Scientist: The starting design is an 84-residue minibinder against the transcription elongation factor GreA from Clostridiaceae. How does it sit?

Target: MKNTILTPSGVAKLEEELELRTGEKRKEITAAIKEAKGHGDLSENAEYDAAKDDEATNNDRVIKIQELLRSCTVVEDYSNDEHLGLGGEADIKFLDTDDIEKVCLVSTVETDPELMNISIESPLGMAIYKKSLGDKCIVLAPEGNYEVTIEKIY

Starting binder: RVLARLRLLVAVMGADATMFTRVEDGFLHARFVFPPGEREFERQIFRTAVRIAGRNSTVRERIEDGRVIIDVRKRVPASFLRSR

Predicted complex (target, then binder):
């Protein structure tokens, strides 16, 4: 399994979610299971089944968060005038289409499709991370490799 | 332009998402495959795909084998693909 790259803020978000899911949310789910059992007839099995599904989903997410935190590499390498780092904005040029697009490079827990905050763990993100203005970067993507250049760092 | 923005969209989804593309008969076909996540994030992804695809396109979403699949089919000009 690859190391997940996180920022300190990404770690904090995951830790906050973990605390919620092992505390308040687990209590809510446990209460829902108890209430469903208290009805005591077969017509209430759907309510019990739904509560047990919520429990399983919550537990699976807890395990996933624990795995991410256990295996992550925490990076504080933020952008500056010389290289594109986390939180950095850049104009990138797709060399096969000549299109230029503005992106912001963030940890996976901070991505935003409306702002085009792309993940450092994506093939594109990994290709441009720590690169400098004017660098040609090869993106090793499943759909086929392509090249971009960093046209501007903000 | 469409292809570049679709590449950004798959990059938003992170390490567990893939995009497959094909240009055939004047259409760009793009398929995103990714694991289910939070409902609002999935809605944002779909909405963004619709916005990127624009006119003369279809965008469809389904769940298959525990994965979310978004298919984009976009009419493109003959020159779309090529200075490779």
């Amino acid at each position: 399994m690859k190391n997940t790259i996180l920022t300190p803020s990404g770690v904090a978000k995951l830790e906050e979610e973990l605390e919620l899911r092992t505390g308040e949310k687990r209590k809510e789910i446990t209460a829902a299971i108890k209430e469903a059992k208290g009805h005591g007839d077969l017509s209430e099995n759907a309510e019990y089944d739904a509560a047990k599904d919520d429990e399983a989903t919550n537990n699976d997410r807890v395990i996933k968060i624990q795995e991410l935190l256990r295996s992550c590499t925490v990076v504080e390498d933020y952008s500056n005038d010389e290289h594109l780092g986390l939180g950095g904005e850049a104009d990138i040029k797709f060399l096969d289409t000549d299109d230029i697009e503005k992106v912001c490079l963030v940890s996976t827990v901070e991505t935003d499709p409306e702002l085009m905050n792309i993940s450092i763990e994506s093939p594109l993100g990994m290709a441009i991370y720590k690169k400098s203005l004017g660098d040609k970067c090869i993106v090793l993507a499943p759909e086929g490799n392509y090249e971009v250049t960093i046209e501007k760092i903000y | 332009r469409v292809l570049a923005r679709l590449r950004l969209l798959v990059a938003v989804m992170g390490a567990d998402a893939t995009m497959f593309t094909r240009v055939e008969d004047g259409f760009l076909h793009a398929r995103f495959v990714f694991p289910p996540g939070e409902r609002e994030f999935e809605r944002q992804i779909f909405r963004t795909a619709v916005r990127i695809a624009g006119r003369n396109s279809t965008v469809r979403e389904r769940i298959e084998d525990g994965r979310v699949i978004i298919d984009v089919r976009k009419r493109v000009p003959a020159s779309f693909l090529r200075s490779r």

Colleague: Its first helix lies across target strands. Binder A4, R7, L8, A11 and V12 cover a hydrophobic patch that includes target F94, V103, M116 and I118, while R5 and R7 form salt bridges with target E101 and D96. The second helix gathers around target P113. The structures are predictions, and each binding change reflects how a model rates the variant's interface, not a measurement.

Scientist: With that design as the reference, what does F20N/F41Y/I52V do?

Colleague: Predicted binding is essentially unchanged. In the second helix, Y41 rests on target P113 as phenylalanine did, and position 52 still only grazes target M116. N20, in the first strand, moves closer to target E143 without evident benefit. The reference stays.

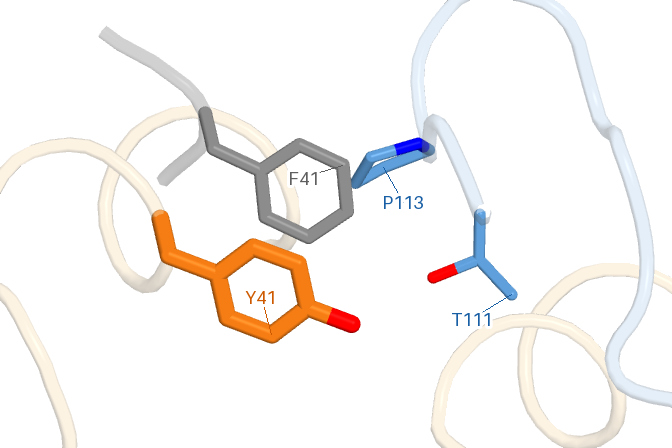
F41Y near target T111 and P113, with the old side chain gray, the new one orange and target residues blue. Only one of the repeated predictions is pictured each time, with dashes for its possible hydrogen bonds; only those that persist from model to model count as bonds in the text.

Scientist: What about R7A/L8F/V12N, all in the first helix?

Colleague: Computed binding goes down sharply, and no reliable pose emerges. Alanine cannot keep R7's salt bridge, phenylalanine may crowd L8's place beside target V103 and M116, and asparagine brings a polar group to V12's hydrophobic site. Any of these could be responsible.

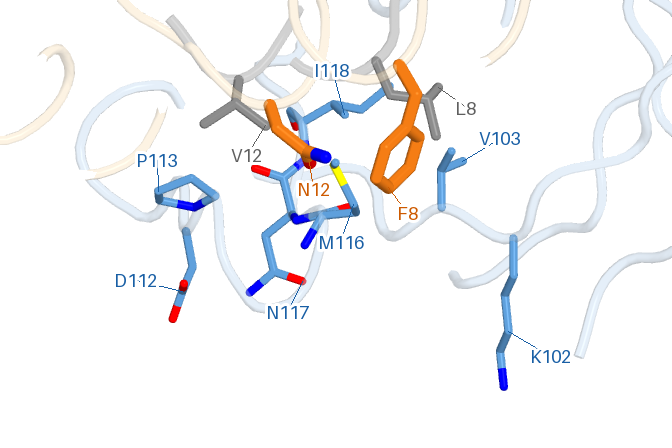
L8F/V12N laid onto the earlier pose, near target V103, P113, M116 and I118.

Scientist: And A4Y/M19L/R47K/R51K?

Colleague: That is expected to be a much weaker binder, with an uncertain placement. A4 sits against target F94 and D99, where tyrosine may not fit. The lysines keep the second helix's positive charge near target E114, but with less reach. Position 19, in the first strand, had little contact to lose.

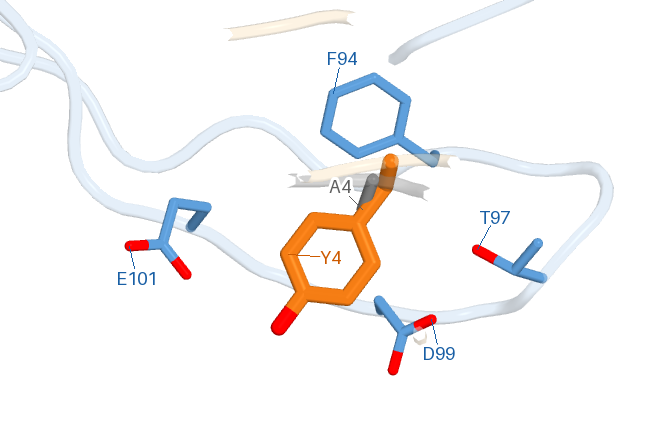
A4Y beside target F94, T97, D99 and E101.

Scientist: How does A4E/A15P fare?

Colleague: Predicted binding is improved, and this becomes the reference. E4 keeps alanine's contacts and adds a hydrogen bond to target T97, despite the like charge of target D99 nearby. P15 touches target E121 as alanine did, and may stiffen the loop after the first helix. Either replacement could contribute.

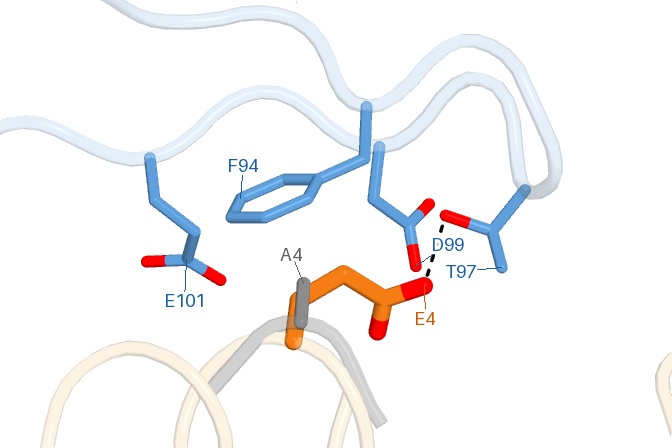
A4E among target F94, T97, D99 and E101.

Scientist: From there, what happens with A11K/V12F/I52T?

Colleague: Computed binding falls steeply, leaving no dependable pose. A11 nestles against target I118 and L124, close enough for a backbone hydrogen bond with target S119. Lysine there and phenylalanine at neighboring position 12 probably need more room than the surface offers. Position 52 had only a marginal contact.

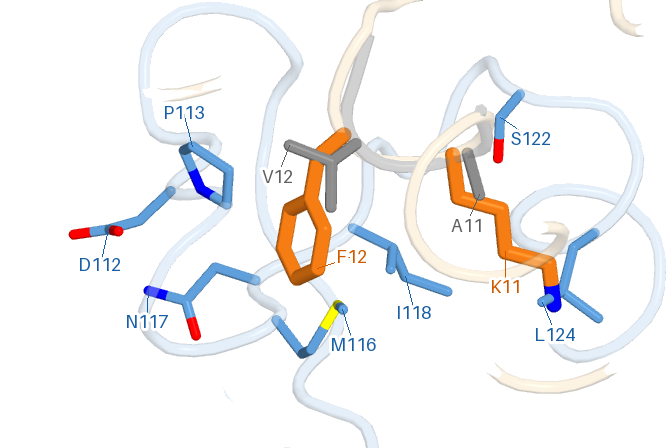
V12F/A11K laid onto the earlier pose, near target P113, M116, I118 and L124.

Scientist: What does E4D/R7Q/P15Y give?

Colleague: A much weaker binder is expected, and its pose is unresolved. Aspartate keeps the negative charge near target D99 but may be too short to bond with target T97. Glutamine gives up R7's charge pairing with target D96, and tyrosine removes proline's constraint on the loop.

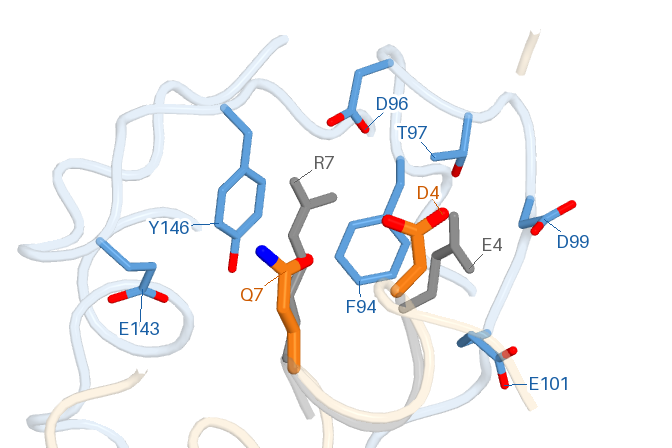
E4D/R7Q laid onto the earlier pose, near target F94, D96, T97, D99 and Y146.

Scientist: How about R5D/I45Y?

Colleague: Predicted binding is greatly reduced. In the first helix, R5's salt bridge with target E101 gives way to two negative charges close together. Y45, in the second helix, still meets target P113 as isoleucine did. Repulsion is the likelier explanation, though the bulkier ring may matter too.

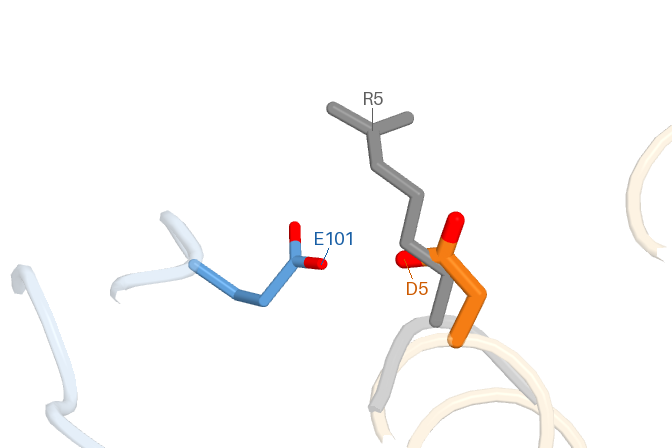
R5D beside target E101.

Scientist: And E38D/T48M?

Colleague: Computed binding stays about level. The shorter D38, in a loop, no longer sits near the like charge of target E17. M48 extends the second helix's contact from target P113 to E114 and M116. Those changes look helpful, so the contacts don't explain the flat result. Neither is carried forward.

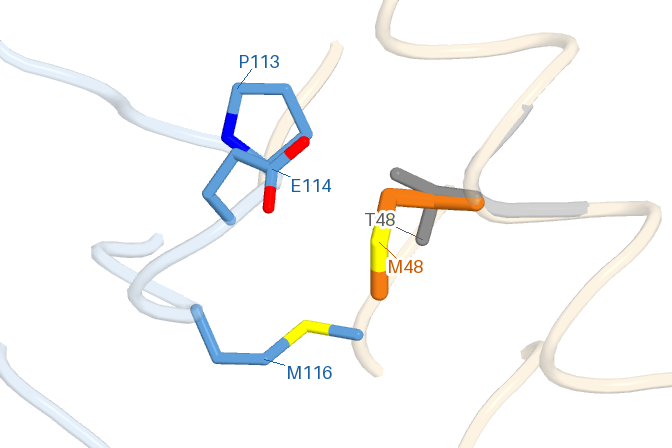
T48M near target P113, E114 and M116, with the old binder laid onto the new pose.

Scientist: What comes of E4S/I45A/R47I?

Colleague: This variant is expected to be a weaker binder. S4 forms hydrogen bonds with target D99 and E101 but loses T97. A45 still touches target P113 with a smaller side chain, and I47 removes a positive charge that lay loosely beside target E114. The new bonds, and a contact between binder M19 and target E143, apparently don't compensate.

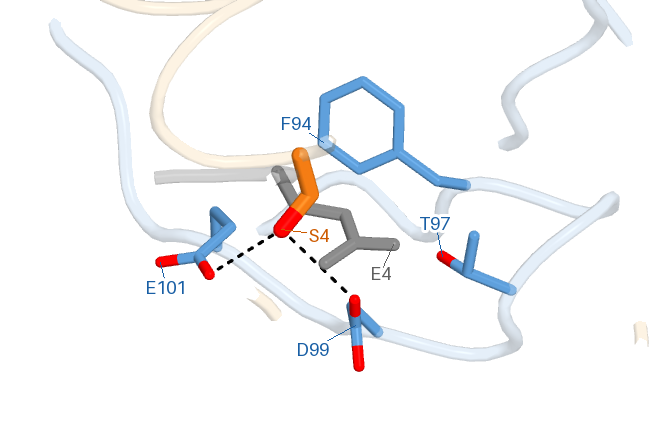
E4S among target F94, T97, D99 and E101.

Scientist: What is the result for A11G/M19Y/F41T?

Colleague: Computed binding goes down a long way. G11 keeps the backbone bond to target S119 but has no methyl group for target I118 and L124. T41 loses target P113, and binder V12 and P15 also shed contacts. Y19 reaches target P142 and binder T21 bonds to target E143, but the lost hydrophobic packing seems to count for more.

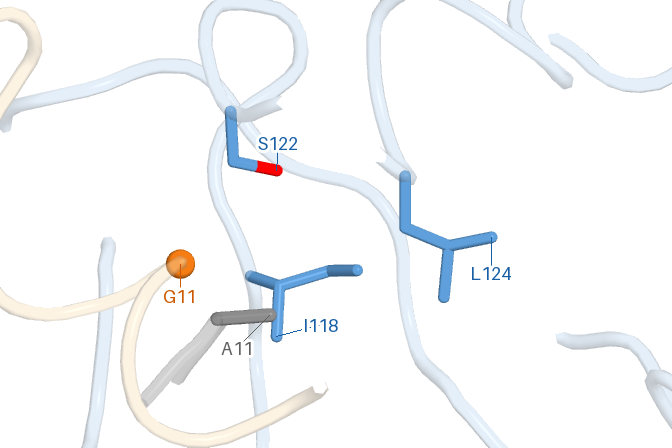
A11G near target I118, S122 and L124.

Scientist: And the pair R7I/G14I?

Colleague: Predicted binding is heavily reduced, with no trustworthy pose. R7 lies along target F94 and Y146 while pairing with D96, and isoleucine has neither that reach nor that charge. G14, in the loop beside target S119, may also need glycine's small size or backbone freedom.

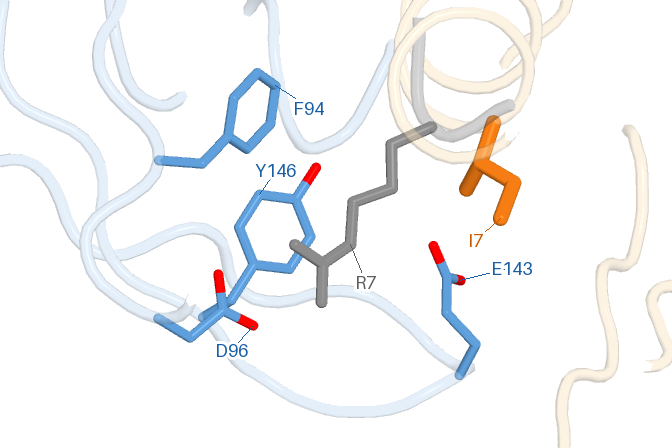
R7I laid onto the earlier pose, near target F94, D96, E143 and Y146.

Scientist: What does V12T/E38A do?

Colleague: Computed binding goes down. Threonine has roughly valine's shape and keeps the backbone bond to target T111, but loses target M116. Binder L8 and I45 also slip from target F94 and P113. A38 removes the like charge near target E17, so a hydroxyl in the hydrophobic patch is the more plausible cause.

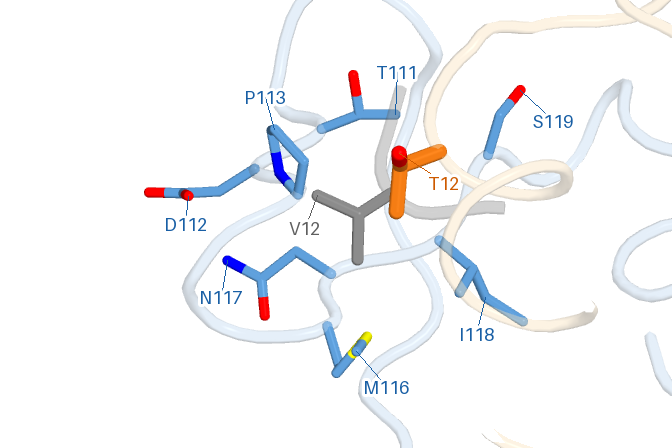
V12T among target T111, P113, M116 and I118.

Scientist: How does E4Y/I52E turn out?

Colleague: It is expected to be a far weaker binder, and cannot be placed with confidence. Tyrosine replaces the glutamate bonded to target T97, and E52 puts a charge near hydrophobic target M116. Both variants with Y4 lose their pose, which suggests crowding, although neither isolates it.

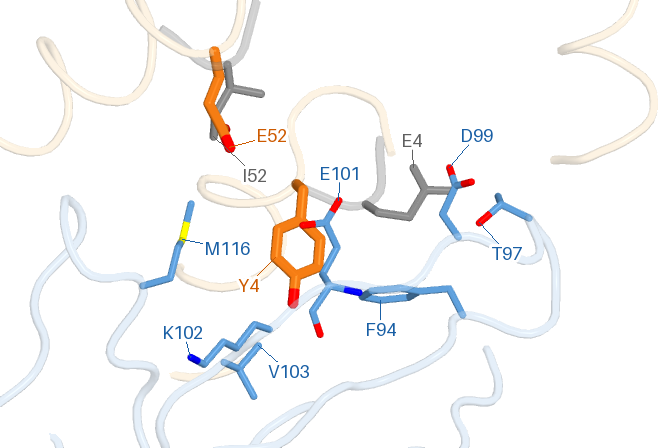
E4Y/I52E laid onto the earlier pose, near target F94, T97, D99 and M116.

Scientist: What about R7E/L9E/V10I/V12T?

Colleague: Predicted binding is severely reduced, again without a settled pose. All four lie in the first helix. E7 reverses the charge facing target D96, and E9 adds another acid by target P113 and M116. Position 10 had only brushed target E143. T12 kept a pose in its earlier trial, so the others probably add to the damage.

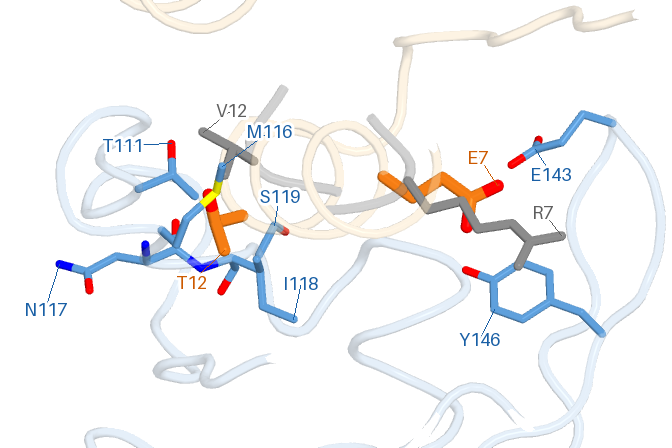
V12T/R7E laid onto the earlier pose, near target M116, I118, E143 and Y146.

Scientist: And V12S/P15H/F41V/Q44M?

Colleague: Computed binding drops substantially. S12 retains the backbone bond to target T111 but none of valine's packing. H15 only skims target E121, V41 leaves target P113, and binder L8 loses target F94. New contacts from M44 to target E114 and from L9 to target P113 seem too little to offset that.

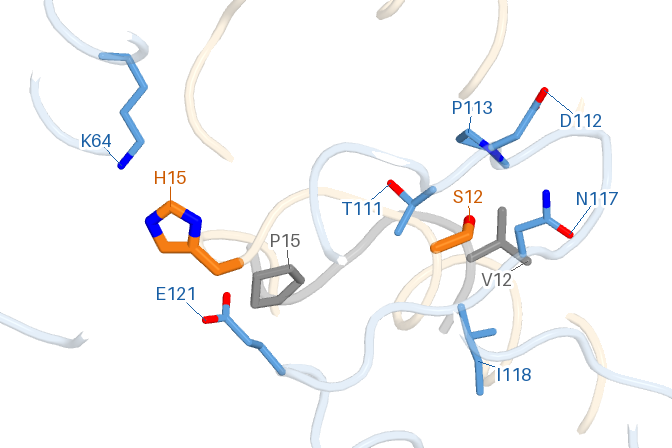
V12S/P15H near target T111, P113, I118 and E121.

Scientist: What happens with F20R/Q44A/T48V?

Colleague: This is expected to be a stronger binder, and it becomes the reference. V48 swaps a hydroxyl for a methyl and touches target E114 as well as P113, while A44 eases away from P113. R20 brings a positive charge loosely toward target E143. A better second-helix fit is plausible, but M48 also widened contact without a gain, so the credit is uncertain.

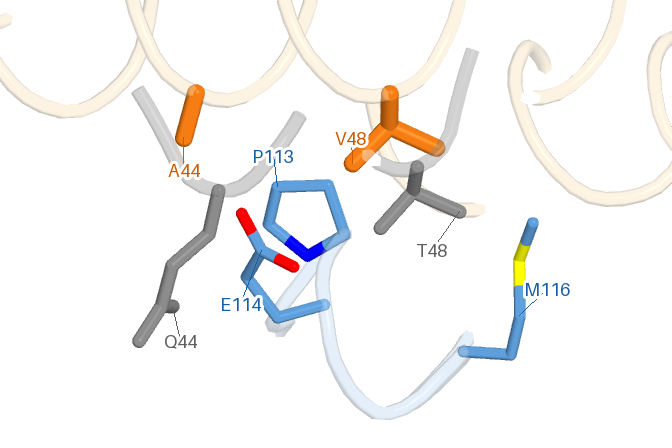
T48V/Q44A beside target P113, E114 and M116.

Scientist: Against that reference, how does R1M/G14S/E38M do?

Colleague: Predicted binding is much reduced, and the pose is in doubt. R1 bonds to target D99 through its backbone, which methionine could also do, but its charge may suit that acidic region. S14 adds a side chain near target S119 and S122. M38 cannot keep the salt bridges that E38 makes with target R21 and R61 in this reference.

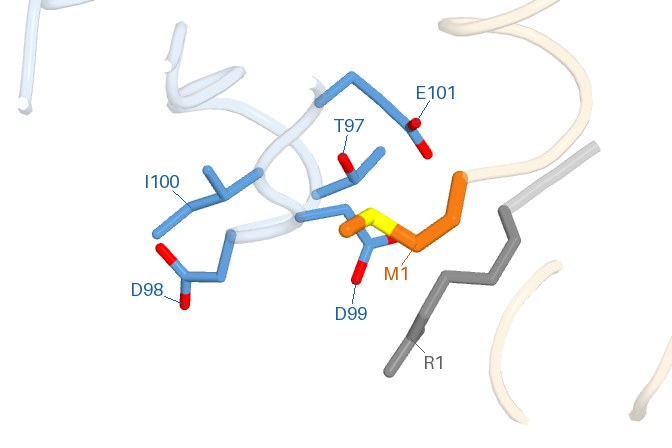
R1M laid onto the earlier pose, near target D98, D99, I100 and E101.

Scientist: And L8V/F34Y/E38D/R67F?

Colleague: Computed binding goes up, making this the reference. V8 gives up target F94 but keeps E101, V103 and M116, and binder E4 now touches target E101 too. The smaller side chain may let the helix settle. D38 sheds both the salt bridges and the repulsion from target E17. Y34 and F67 sit in strands with no lasting target contact, so any effect is presumably indirect. The contacts single out no cause.

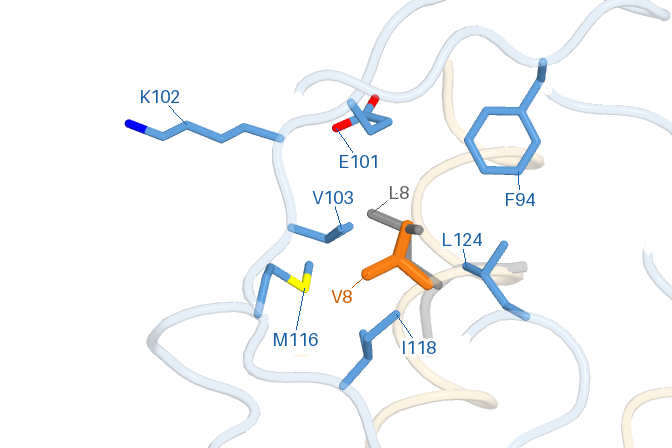
L8V among target F94, E101, V103 and M116.

Scientist: What does E4A/V10L/P15L/V48T give?

Colleague: A much weaker binder is expected. A4 loses target T97 and E101, L15 loosens from target E121, and T48 loses target E114, as does binder R51, whose salt bridge disappears. L10 gains only a faint contact with target E143. Reverting positions 4 and 48 together with losing the proline fits their having helped, without separating them.

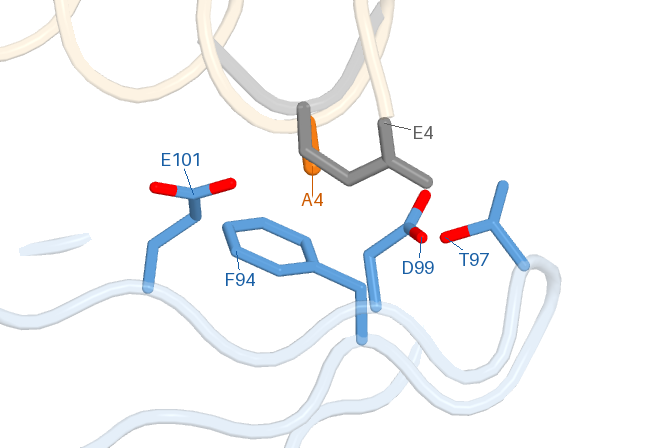
E4A beside target F94, T97, D99 and E101.

Scientist: Which design is best overall?

Colleague: The one carrying A4E/L8V/A15P/F20R/F34Y/E38D/Q44A/T48V/R67F. Its predicted binding is greatly improved over the start, and its interface is modelled with confidence.

Final binder: RVLERLRVLVAVMGPDATMRTRVEDGFLHARFVYPPGDREFERAIFRVAVRIAGRNSTVRERIEDGFVIIDVRKRVPASFLRSR

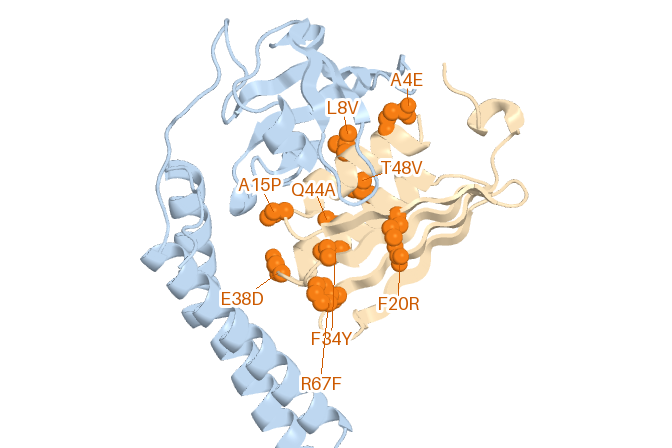
The final complex, with the target pale blue, the binder pale orange and side chains that differ from the start as orange spheres.

Scientist: So what does this target want from a binder?

Colleague: The predictions favor a first helix with compact hydrophobic side chains: valine at 8 against target V103 and M116, alanine at 11 against target I118 and L124, and valine at 12 against target P113, M116 and I118. Around them, they favor glutamate at 4 to reach target T97, arginine at 5 beside target E101, and arginine at 7 to pair with target D96 while covering F94 and Y146. Glycine at 14 and proline at 15 suit the following loop. In the second helix, they favor an aromatic at 41 and nonpolar residues at 44, 45 and 48 around target P113, with arginines at 47 and 51 facing target E114.

Every trial combines replacements, so individual preferences are inferences. With that caveat, the predictions argue against aromatics at 4, 8 or 12, polar side chains at 12, glycine or lysine at 11, small residues at 41, replacing R7, and acids at 5 or 7, where they would face the target's own negative charges.